The target is an NlpC/P60 domain-containing protein from Bacteroidota, and the binder is a 69-residue minibinder.

Target sequence: MGTSNNSDISIHNGITMNPVDRVKDKEAAKINPTEGNTLQKKYASMLGVLPNMLHNFSLYQFIDEWYGVRYRYGGTDKSGIDCSAFVQRLYEQVFGTDVVRTAFEQFQSVDLMKNINNLREGDLVFFRIHRKRISHVGIYLVNNFFVHASLSQGVMISNLNEDYWQRFFAGAGRVMHDNG

Starting binder sequence: MTPEERDNLIQDLASILEDTYGEEFFDYSPSELVELARGLDDGGSPLINEEVAEAAVAEFIRRRRARRR

Predicted structure:
Amino acid sequence: MGTSNNSDISIHNGITMNPVDRVKDKEAAKINPTEGNTLQKKYASMLGVLPNMLHNFSLYQFIDEWYGVRYRYGGTDKSGIDCSAFVQRLYEQVFGTDVVRTAFEQFQSVDLMKNINNLREGDLVFFRIHRKRISHVGIYLVNNFFVHASLSQGVMISNLNEDYWQRFFAGAGRVMHDNG
Amino acid sequence: MTPEERDNLIQDLASILEDTYGEEFFDYSPSELVELARGLDDGGSPLINEEVAEAAVAEFIRRRRARRR
Repeated sequence: MGTSNNSDISIHNGITMNPVDRVKDKEAAKINPTEGNTLQKKYASMLGVLPNMLHNFSLYQFIDEWYGVRYRYGGTDKSGIDCSAFVQRLYEQVFGTDVVRTAFEQFQSVDLMKNINNLREGDLVFFRIHRKRISHVGIYLVNNFFVHASLSQGVMISNLNEDYWQRFFAGAGRVMHDNG
Repeated sequence: MTPEERDNLIQDLASILEDTYGEEFFDYSPSELVELARGLDDGGSPLINEEVAEAAVAEFIRRRRARRR
């Protein structure tokens, strides 16, 4: 029965749950190590979500491996990487997909969204920082967070609701599936 | 920020300025380029202060003048 909270505890109502049943509940919780994954807990905390909402382990393993790698204009590896090369490395490693080299070309290559409320993990977010063409790109995660190679801080996670990113936001798009 | 990190930032900024504004180089005054360079700071850190932005614009101008066509 048991609602009232009895939780109580249990207690002076003659209906005491069997202790064995409670032990099993605790033991079962210990048996599921995937939820105890340190990596999921780290990034779930950072992203403001529960660990079980982070489904793509390879993605967060990649992000963790690259986190903090310095920016380098034209860079393509861990000695320094630029924003669109970081997209290339992530897509190649995590999604098995080749993406074009520059942020502007990436912008031209995606299926641009009409409604940013449809953003999903892996979608590209684009920014036009101080002029005409797309000059920065990141990869959307969840809860308005995206991962990117920041000019001043290297590979990091930022939020679309920050004033800087809202000011320069230029669109979002999904890497195209080849439907023929 | 170490002197090496500062120099790396200056060089990257100059490269970004050249890629972004190189074809429009003569449309901007040096002070406008400094303000544009300061606006490229994307981390919320004061890493791109006036001194860094001025150094990056000076390097951008130096590169443009060295590239004669």

The site consists mainly of three target loops, at Arg70 to Tyr73, Ile129 to Arg133 and Ser150 to Gln153, together with a helical patch around Tyr164. Initially, the binder's first helix lies against target Arg70, Tyr73 and Leu151, while its second helix and the following loop reach Ile129, His130, Ser152 and Tyr164. Throughout, residues numbered 70 or above are the target's, and lower numbers are the binder's. All structures and effects described here come from computation rather than experiment.

## Trial 1: D12N

Here D12N is predicted to raise binding. Asp12 forms a salt bridge with target Arg70, rests against Arg72 and hydrogen-bonds to the Tyr73 backbone. Asn12 gives up the salt bridge but bonds to the backbones of both Tyr71 and Tyr73, and adds packing against Tyr71 and Leu151. Meanwhile, binder Glu4 pairs with Arg70, and Asn8 bonds to the Tyr71 backbone. An amide both donates and accepts hydrogen bonds, which probably suits this exposed main chain. The variant becomes the current lead.

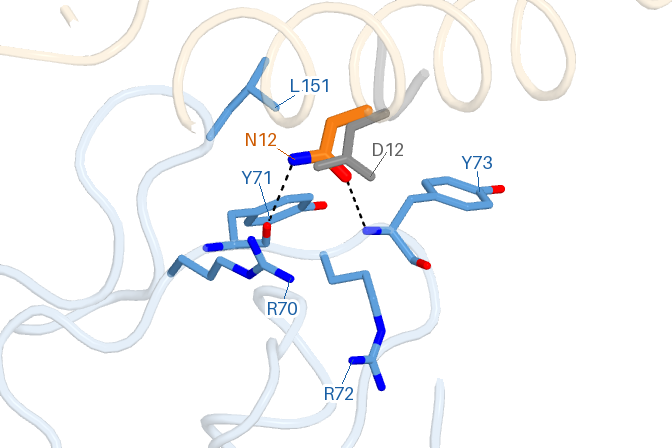
D12N beside target Arg70, Tyr71, Arg72, Tyr73 and Leu151, with the old side chain gray, the new one orange and target residues blue. These views use one predicted model apiece and draw its polar contacts as dashes; some don't hold up in repeat predictions, and the text doesn't count them.

## Trial 2: G39I

For the modelled complex, G39I is a strongly affinity-reducing change. Gly39, in the second helix, hydrogen-bonds through its backbone to target Tyr164, whereas the variant cannot be placed reliably. A branched side chain may not fit these surroundings, and the current lead stands.

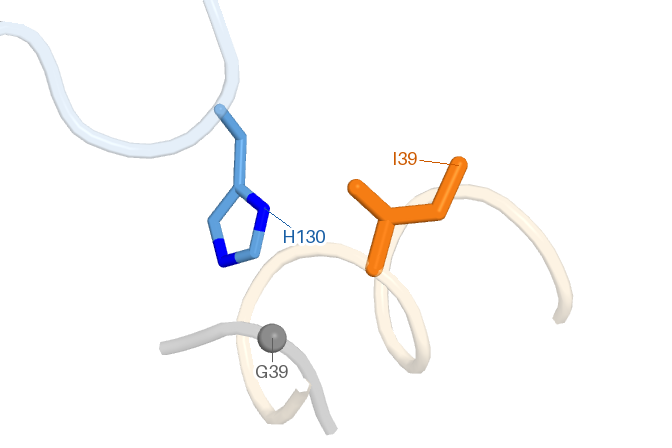
G39I beside target His130.

## Trial 3: D19E

With D19E applied, binding is expected to be maintained. Both acids at this first-helix position hydrogen-bond to target Tyr73 and lie against it, so the extra methylene seems to add little. The salt bridge from binder Glu4 to Arg70 disappears without evident cost. The mutation is not kept.

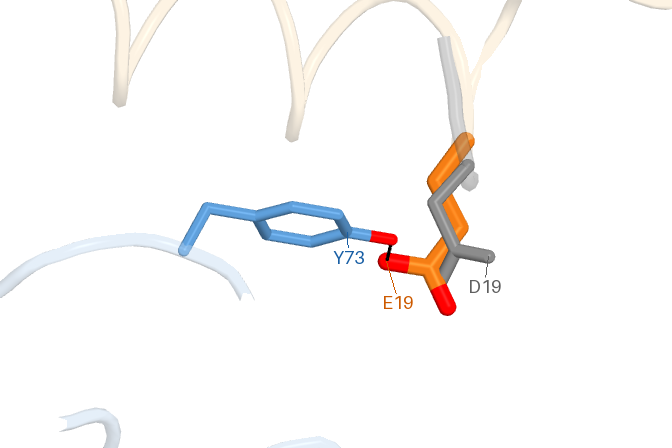
D19E beside target Tyr73.

## Trial 4: N12I

N12I is predicted to be a major setback, with no dependable binding arrangement. An isoleucine side chain cannot reproduce the hydrogen bonds from Asn12 to the target backbone at Tyr71 and Tyr73, which probably explains the loss. Asn12 stays.

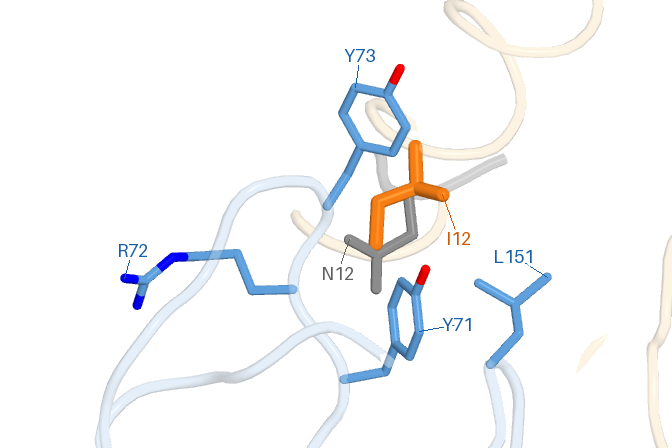
N12I beside target Tyr71, Arg72, Tyr73 and Leu151.

## Trial 5: L9K

The L9K variant is expected to show far weaker binding than the current lead. Leu9, in the first helix, makes a hydrophobic contact with target Leu151, while the lysine variant yields no convincing complex and is dropped. Burying a charge against that nonpolar side chain is probably costly.

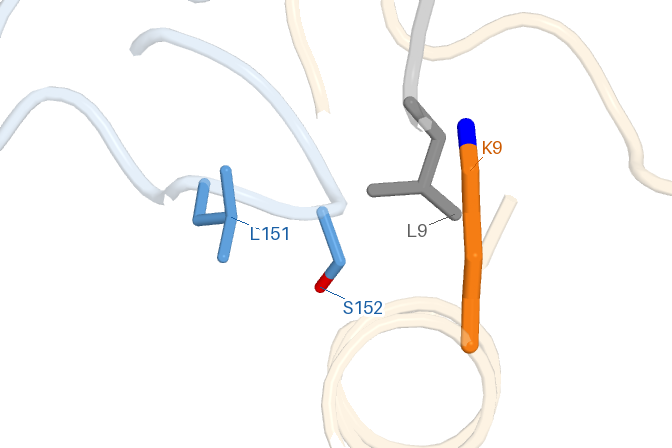
L9K, overlaid on the earlier design's pose, near target Leu151 and Ser152.

## Trial 6: G43L

G43L versus the current lead: much weaker predicted binding. Gly43 sits in the binder loop, its backbone hydrogen-bonded to target Ser152. With leucine, the binder's placement becomes uncertain, perhaps because a bulky hydrophobic group crowds this polar junction. The mutation is discarded.

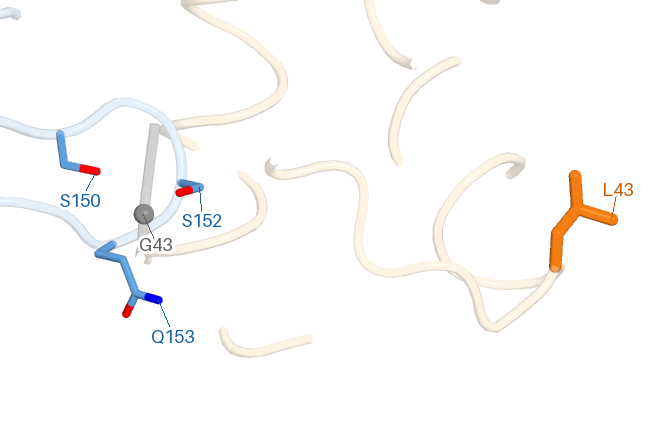
G43L, overlaid on the earlier design's pose, near target Ser150, Ser152 and Gln153.

## Trial 7: N12L+D41R

Here N12L+D41R sharply lowers predicted binding, and no reliable complex emerges. Leucine removes the amide that bonds to target Tyr71 and Tyr73, while arginine replaces a loop aspartate bonded to Ser152. The N12I result suggests that the first loss could suffice, but the two effects are not separated. Neither mutation is kept.

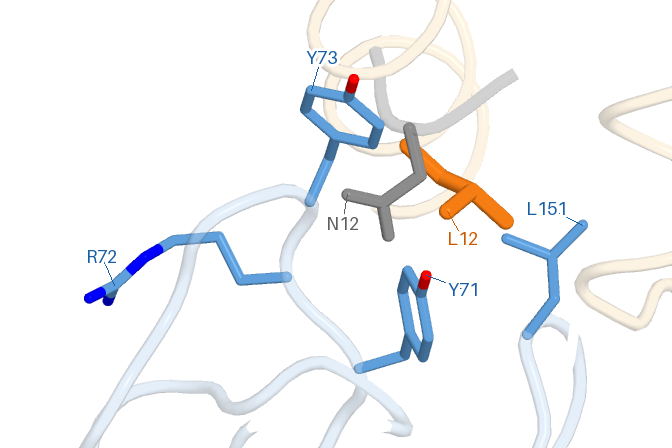
N12L, overlaid on the earlier design's pose, near target Tyr71, Arg72, Tyr73 and Leu151.

## Trial 8: T20A+G43S

For the binder in complex with the target, T20A+G43S is computed to enhance affinity. In the first helix, Thr20 rests against target His130, whereas Ala20 only grazes Lys132. In the loop, Ser43 trades glycine's backbone bond to Ser152 for packing against Gln153. Position 43 therefore seems to accept a small polar side chain where leucine fails, although neither mutation can be credited alone. Both enter the current lead.

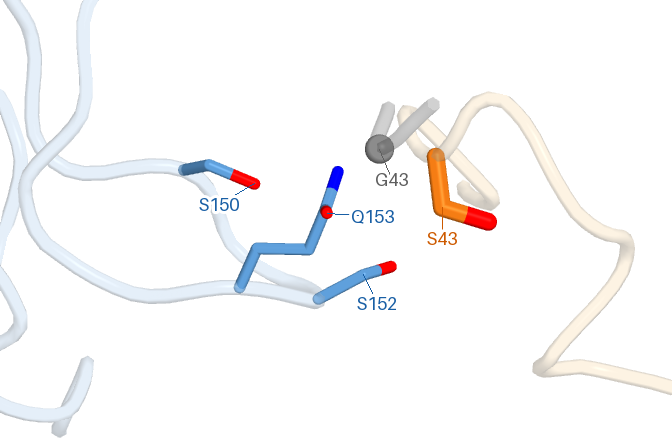
G43S beside target Ser150, Ser152 and Gln153.

## Trial 9: G39I+N49T

With G39I+N49T applied, predicted binding is greatly reduced. Gly39 still bonds to target Tyr164 in the current lead, and the loop residue Asn49 has no persistent target contact. The variant has no trustworthy placement, so N49T apparently does not relieve the difficulty with Ile39. The pair is set aside.

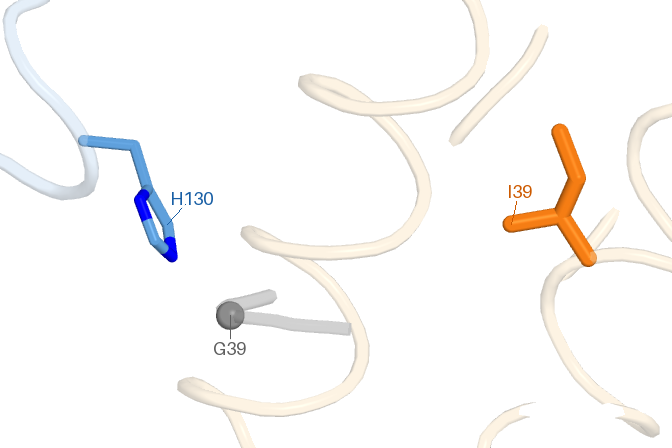
G39I, overlaid on the earlier design's pose, near target His130.

## Trial 10: L13I

L13I is likely an improvement in modelled binding. Either side chain at this first-helix position only brushes target Leu151, so its direct contact does not explain the gain. Binder Leu40, however, now settles against Leu151, suggesting that the altered branching adjusts nearby hydrophobic packing. Ile13 is carried forward.

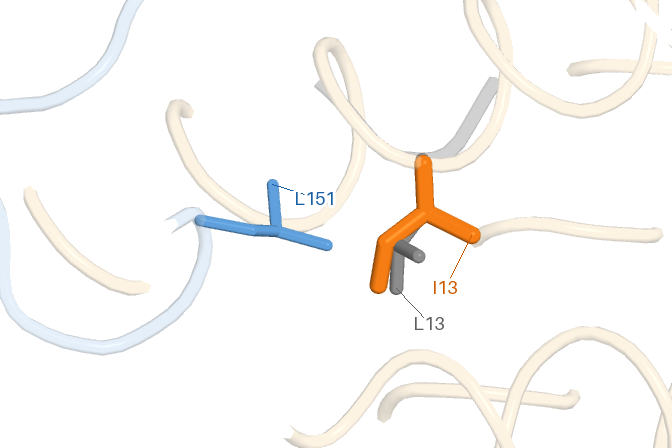
L13I beside target Leu151.

## Trial 11: I16V+Y28E+L40M+L47Y

The I16V+Y28E+L40M+L47Y variant is expected to bind far more weakly than the current lead. Val16 keeps target Tyr73 and His130 but loses Leu151. Met40 moves onto His130, giving up both Leu151 and a backbone bond to Tyr164. In the binder's loops, Glu28 loses tyrosine's marginal contact with Arg131, while Tyr47 retains Ser152 and adds packing and a hydrogen bond to Gln153. Uncovering Leu151 is a plausible cause, though no single mutation is isolated. None is retained.

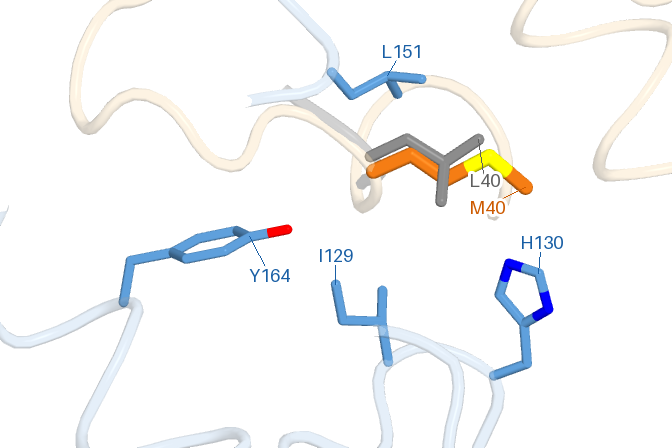
L40M beside target Ile129, His130, Leu151 and Tyr164.

## Trial 12: G39I

G39I versus the current lead: far weaker computed binding. The glycine version bonds to target Tyr164, and the isoleucine version again gives no credible complex. The mutations acquired at binder positions 13, 20 and 43 apparently do not help accommodate it, and the current lead is unchanged.

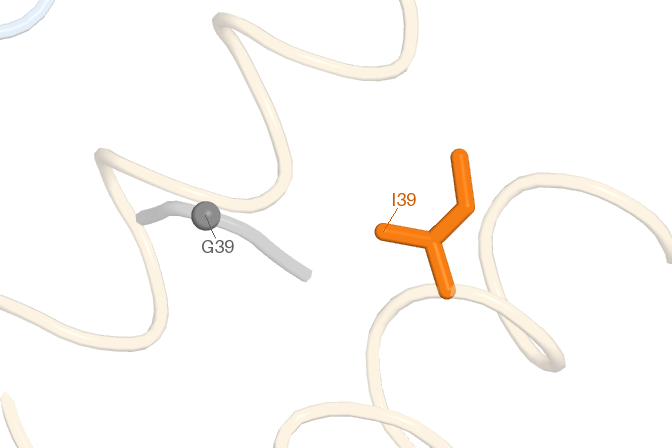
G39I, overlaid on the earlier design's pose, with no target residue close enough to draw.

## Trial 13: L36A+G39I+N49T+R69Q

Here L36A+G39I+N49T+R69Q raises predicted binding. Ile39 preserves the backbone bond to target Tyr164 and nestles against Ile129, His130 and Phe168, whose aliphatic and aromatic surfaces suit it. Ala36 forms a backbone hydrogen bond to His130, where Leu36 has no stable contact in the preceding lead. Binder Leu40 gains Ile129 but loses its Tyr164 bond, and Ile16 leaves His130. Positions 49 and 69 make no lasting target contact before or after.

Position 36 lies about one helical turn from 39, so shrinking it plausibly makes room for isoleucine. This would explain why G39I fares poorly whenever Leu36 is present, even with N49T, but no variant isolates the pairing. All four mutations join the current lead.

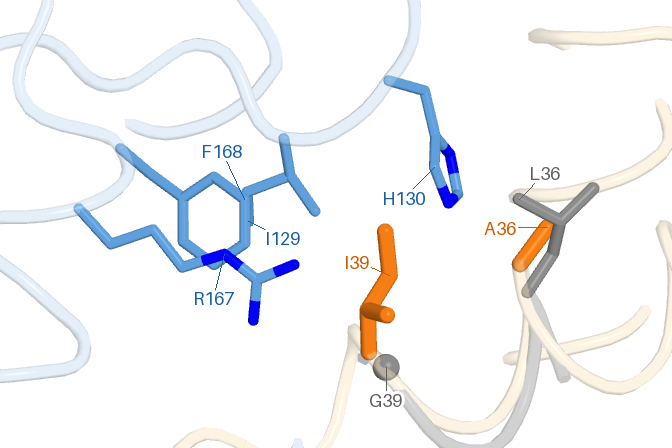
G39I and L36A beside target Ile129, His130, Arg167 and Phe168.

## Trial 14: E4D+D19E

For the modelled complex, E4D+D19E is an affinity-neutral change. Asp4 preserves the salt bridge to target Arg70. Glu19 keeps the hydrogen bond to Tyr73 but loses aspartate's packing there and its salt bridge to Arg133, suggesting that those contacts contribute little. The pair is not adopted.

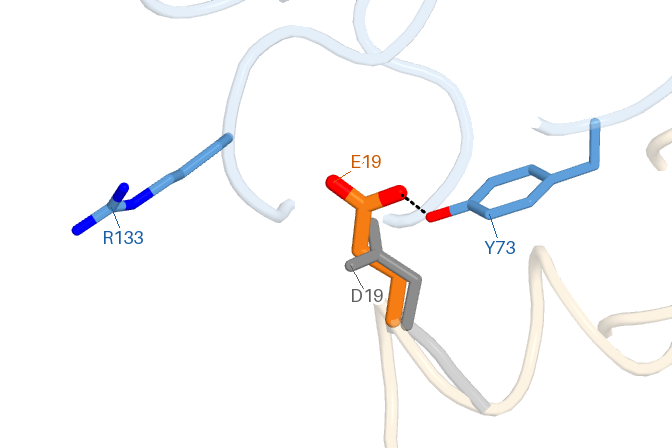
D19E beside target Tyr73 and Arg133.

## Trial 15: F26D+S45E

With F26D+S45E applied, binding is predicted to hold steady. Neither loop position engages the target consistently before or after, which probably explains why the added charges are tolerated. Binder Asp41 loses its hydrogen bond to Ser152 without apparent penalty. The current lead stands.

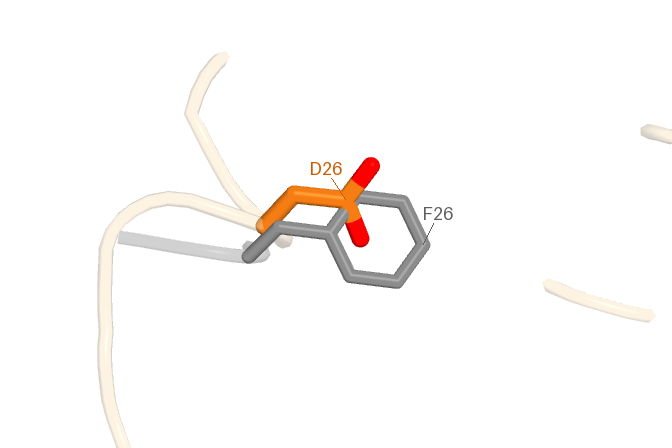
F26D, with no target residue close enough to draw.

## Trial 16: E4D

E4D is likely a wash for predicted binding. The shorter acid still reaches target Arg70 from the first helix, so either length seems adequate. The loss of the Asp41 bond to Ser152 and of Asp42 packing against Ser150 has no clear effect. Glu4 remains.

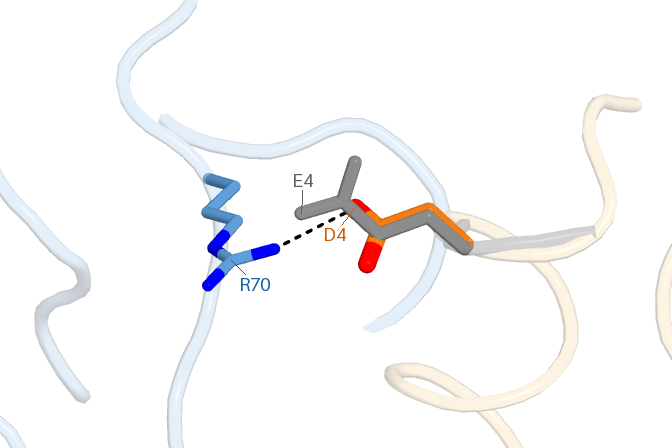
E4D beside target Arg70.

## Trial 17: I48T

The I48T variant is expected to show much weaker binding than the current lead. Ile48 only skims target Leu151 and Ser152, yet threonine leaves the binder without a reliable placement. Such light contacts do not explain the loss; isoleucine may instead support the binder loop that carries Asp42. The mutation is rejected.

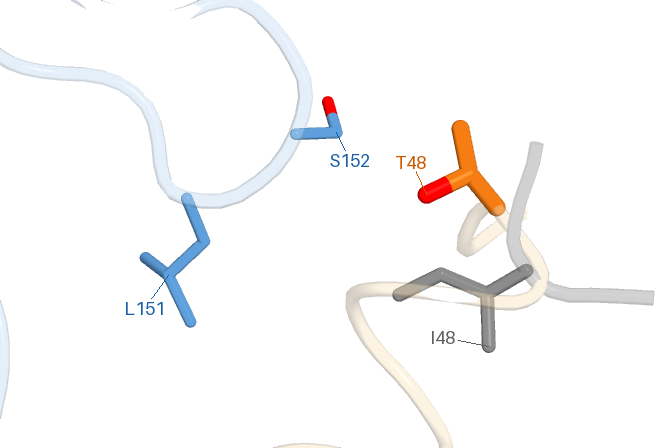
I48T beside target Leu151 and Ser152.

## The resulting design and the target's preferences

The best design is that of trial 13, carrying D12N+L13I+T20A+L36A+G39I+G43S+N49T+R69Q. It is predicted to bind far better than the starting design, with a confidently modelled interface.

Final binder sequence: MTPEERDNLIQNIASILEDAYGEEFFDYSPSELVEAARILDDSGSPLITEEVAEAAVAEFIRRRRARRQ

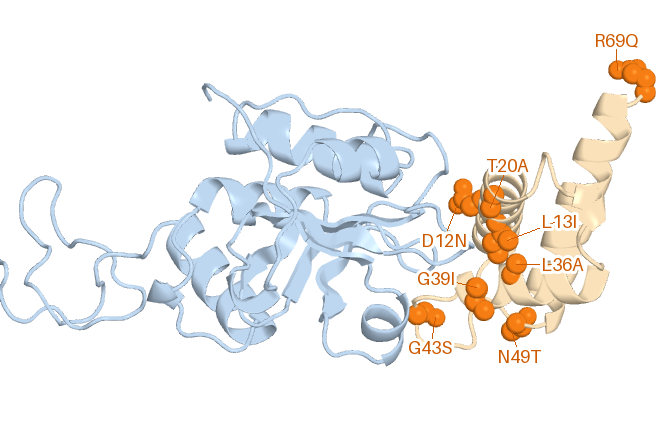
The final complex, with the target pale blue, the binder pale orange and side chains that differ from the start as orange spheres.

The predictions favor a binder that combines hydrogen bonds to the target's loop backbones with hydrophobic cover of target Leu151. Asparagine at position 12 suits the backbone at Tyr71 and Tyr73, while Leu9, Ile16 and Leu40 surround Leu151, apparently helped by Ile13. Asp42 hydrogen-bonds along Ser150 to Ser152 and lies against Tyr164 and Trp165, although it is never varied. Ile39 is favored against Ile129, His130 and Phe168, but only in the combination that includes the small Ala36. Position 43 suits a small residue such as serine, and positions 4 and 19 accept either acid opposite Arg70 and Tyr73, respectively.

The predictions disfavor hydrophobic replacements for Asn12, lysine at position 9, a bulky leucine at 43, threonine in place of Ile48, and Ile39 alongside Leu36. Mutations that thin the packing around target Leu151 are probably also best avoided.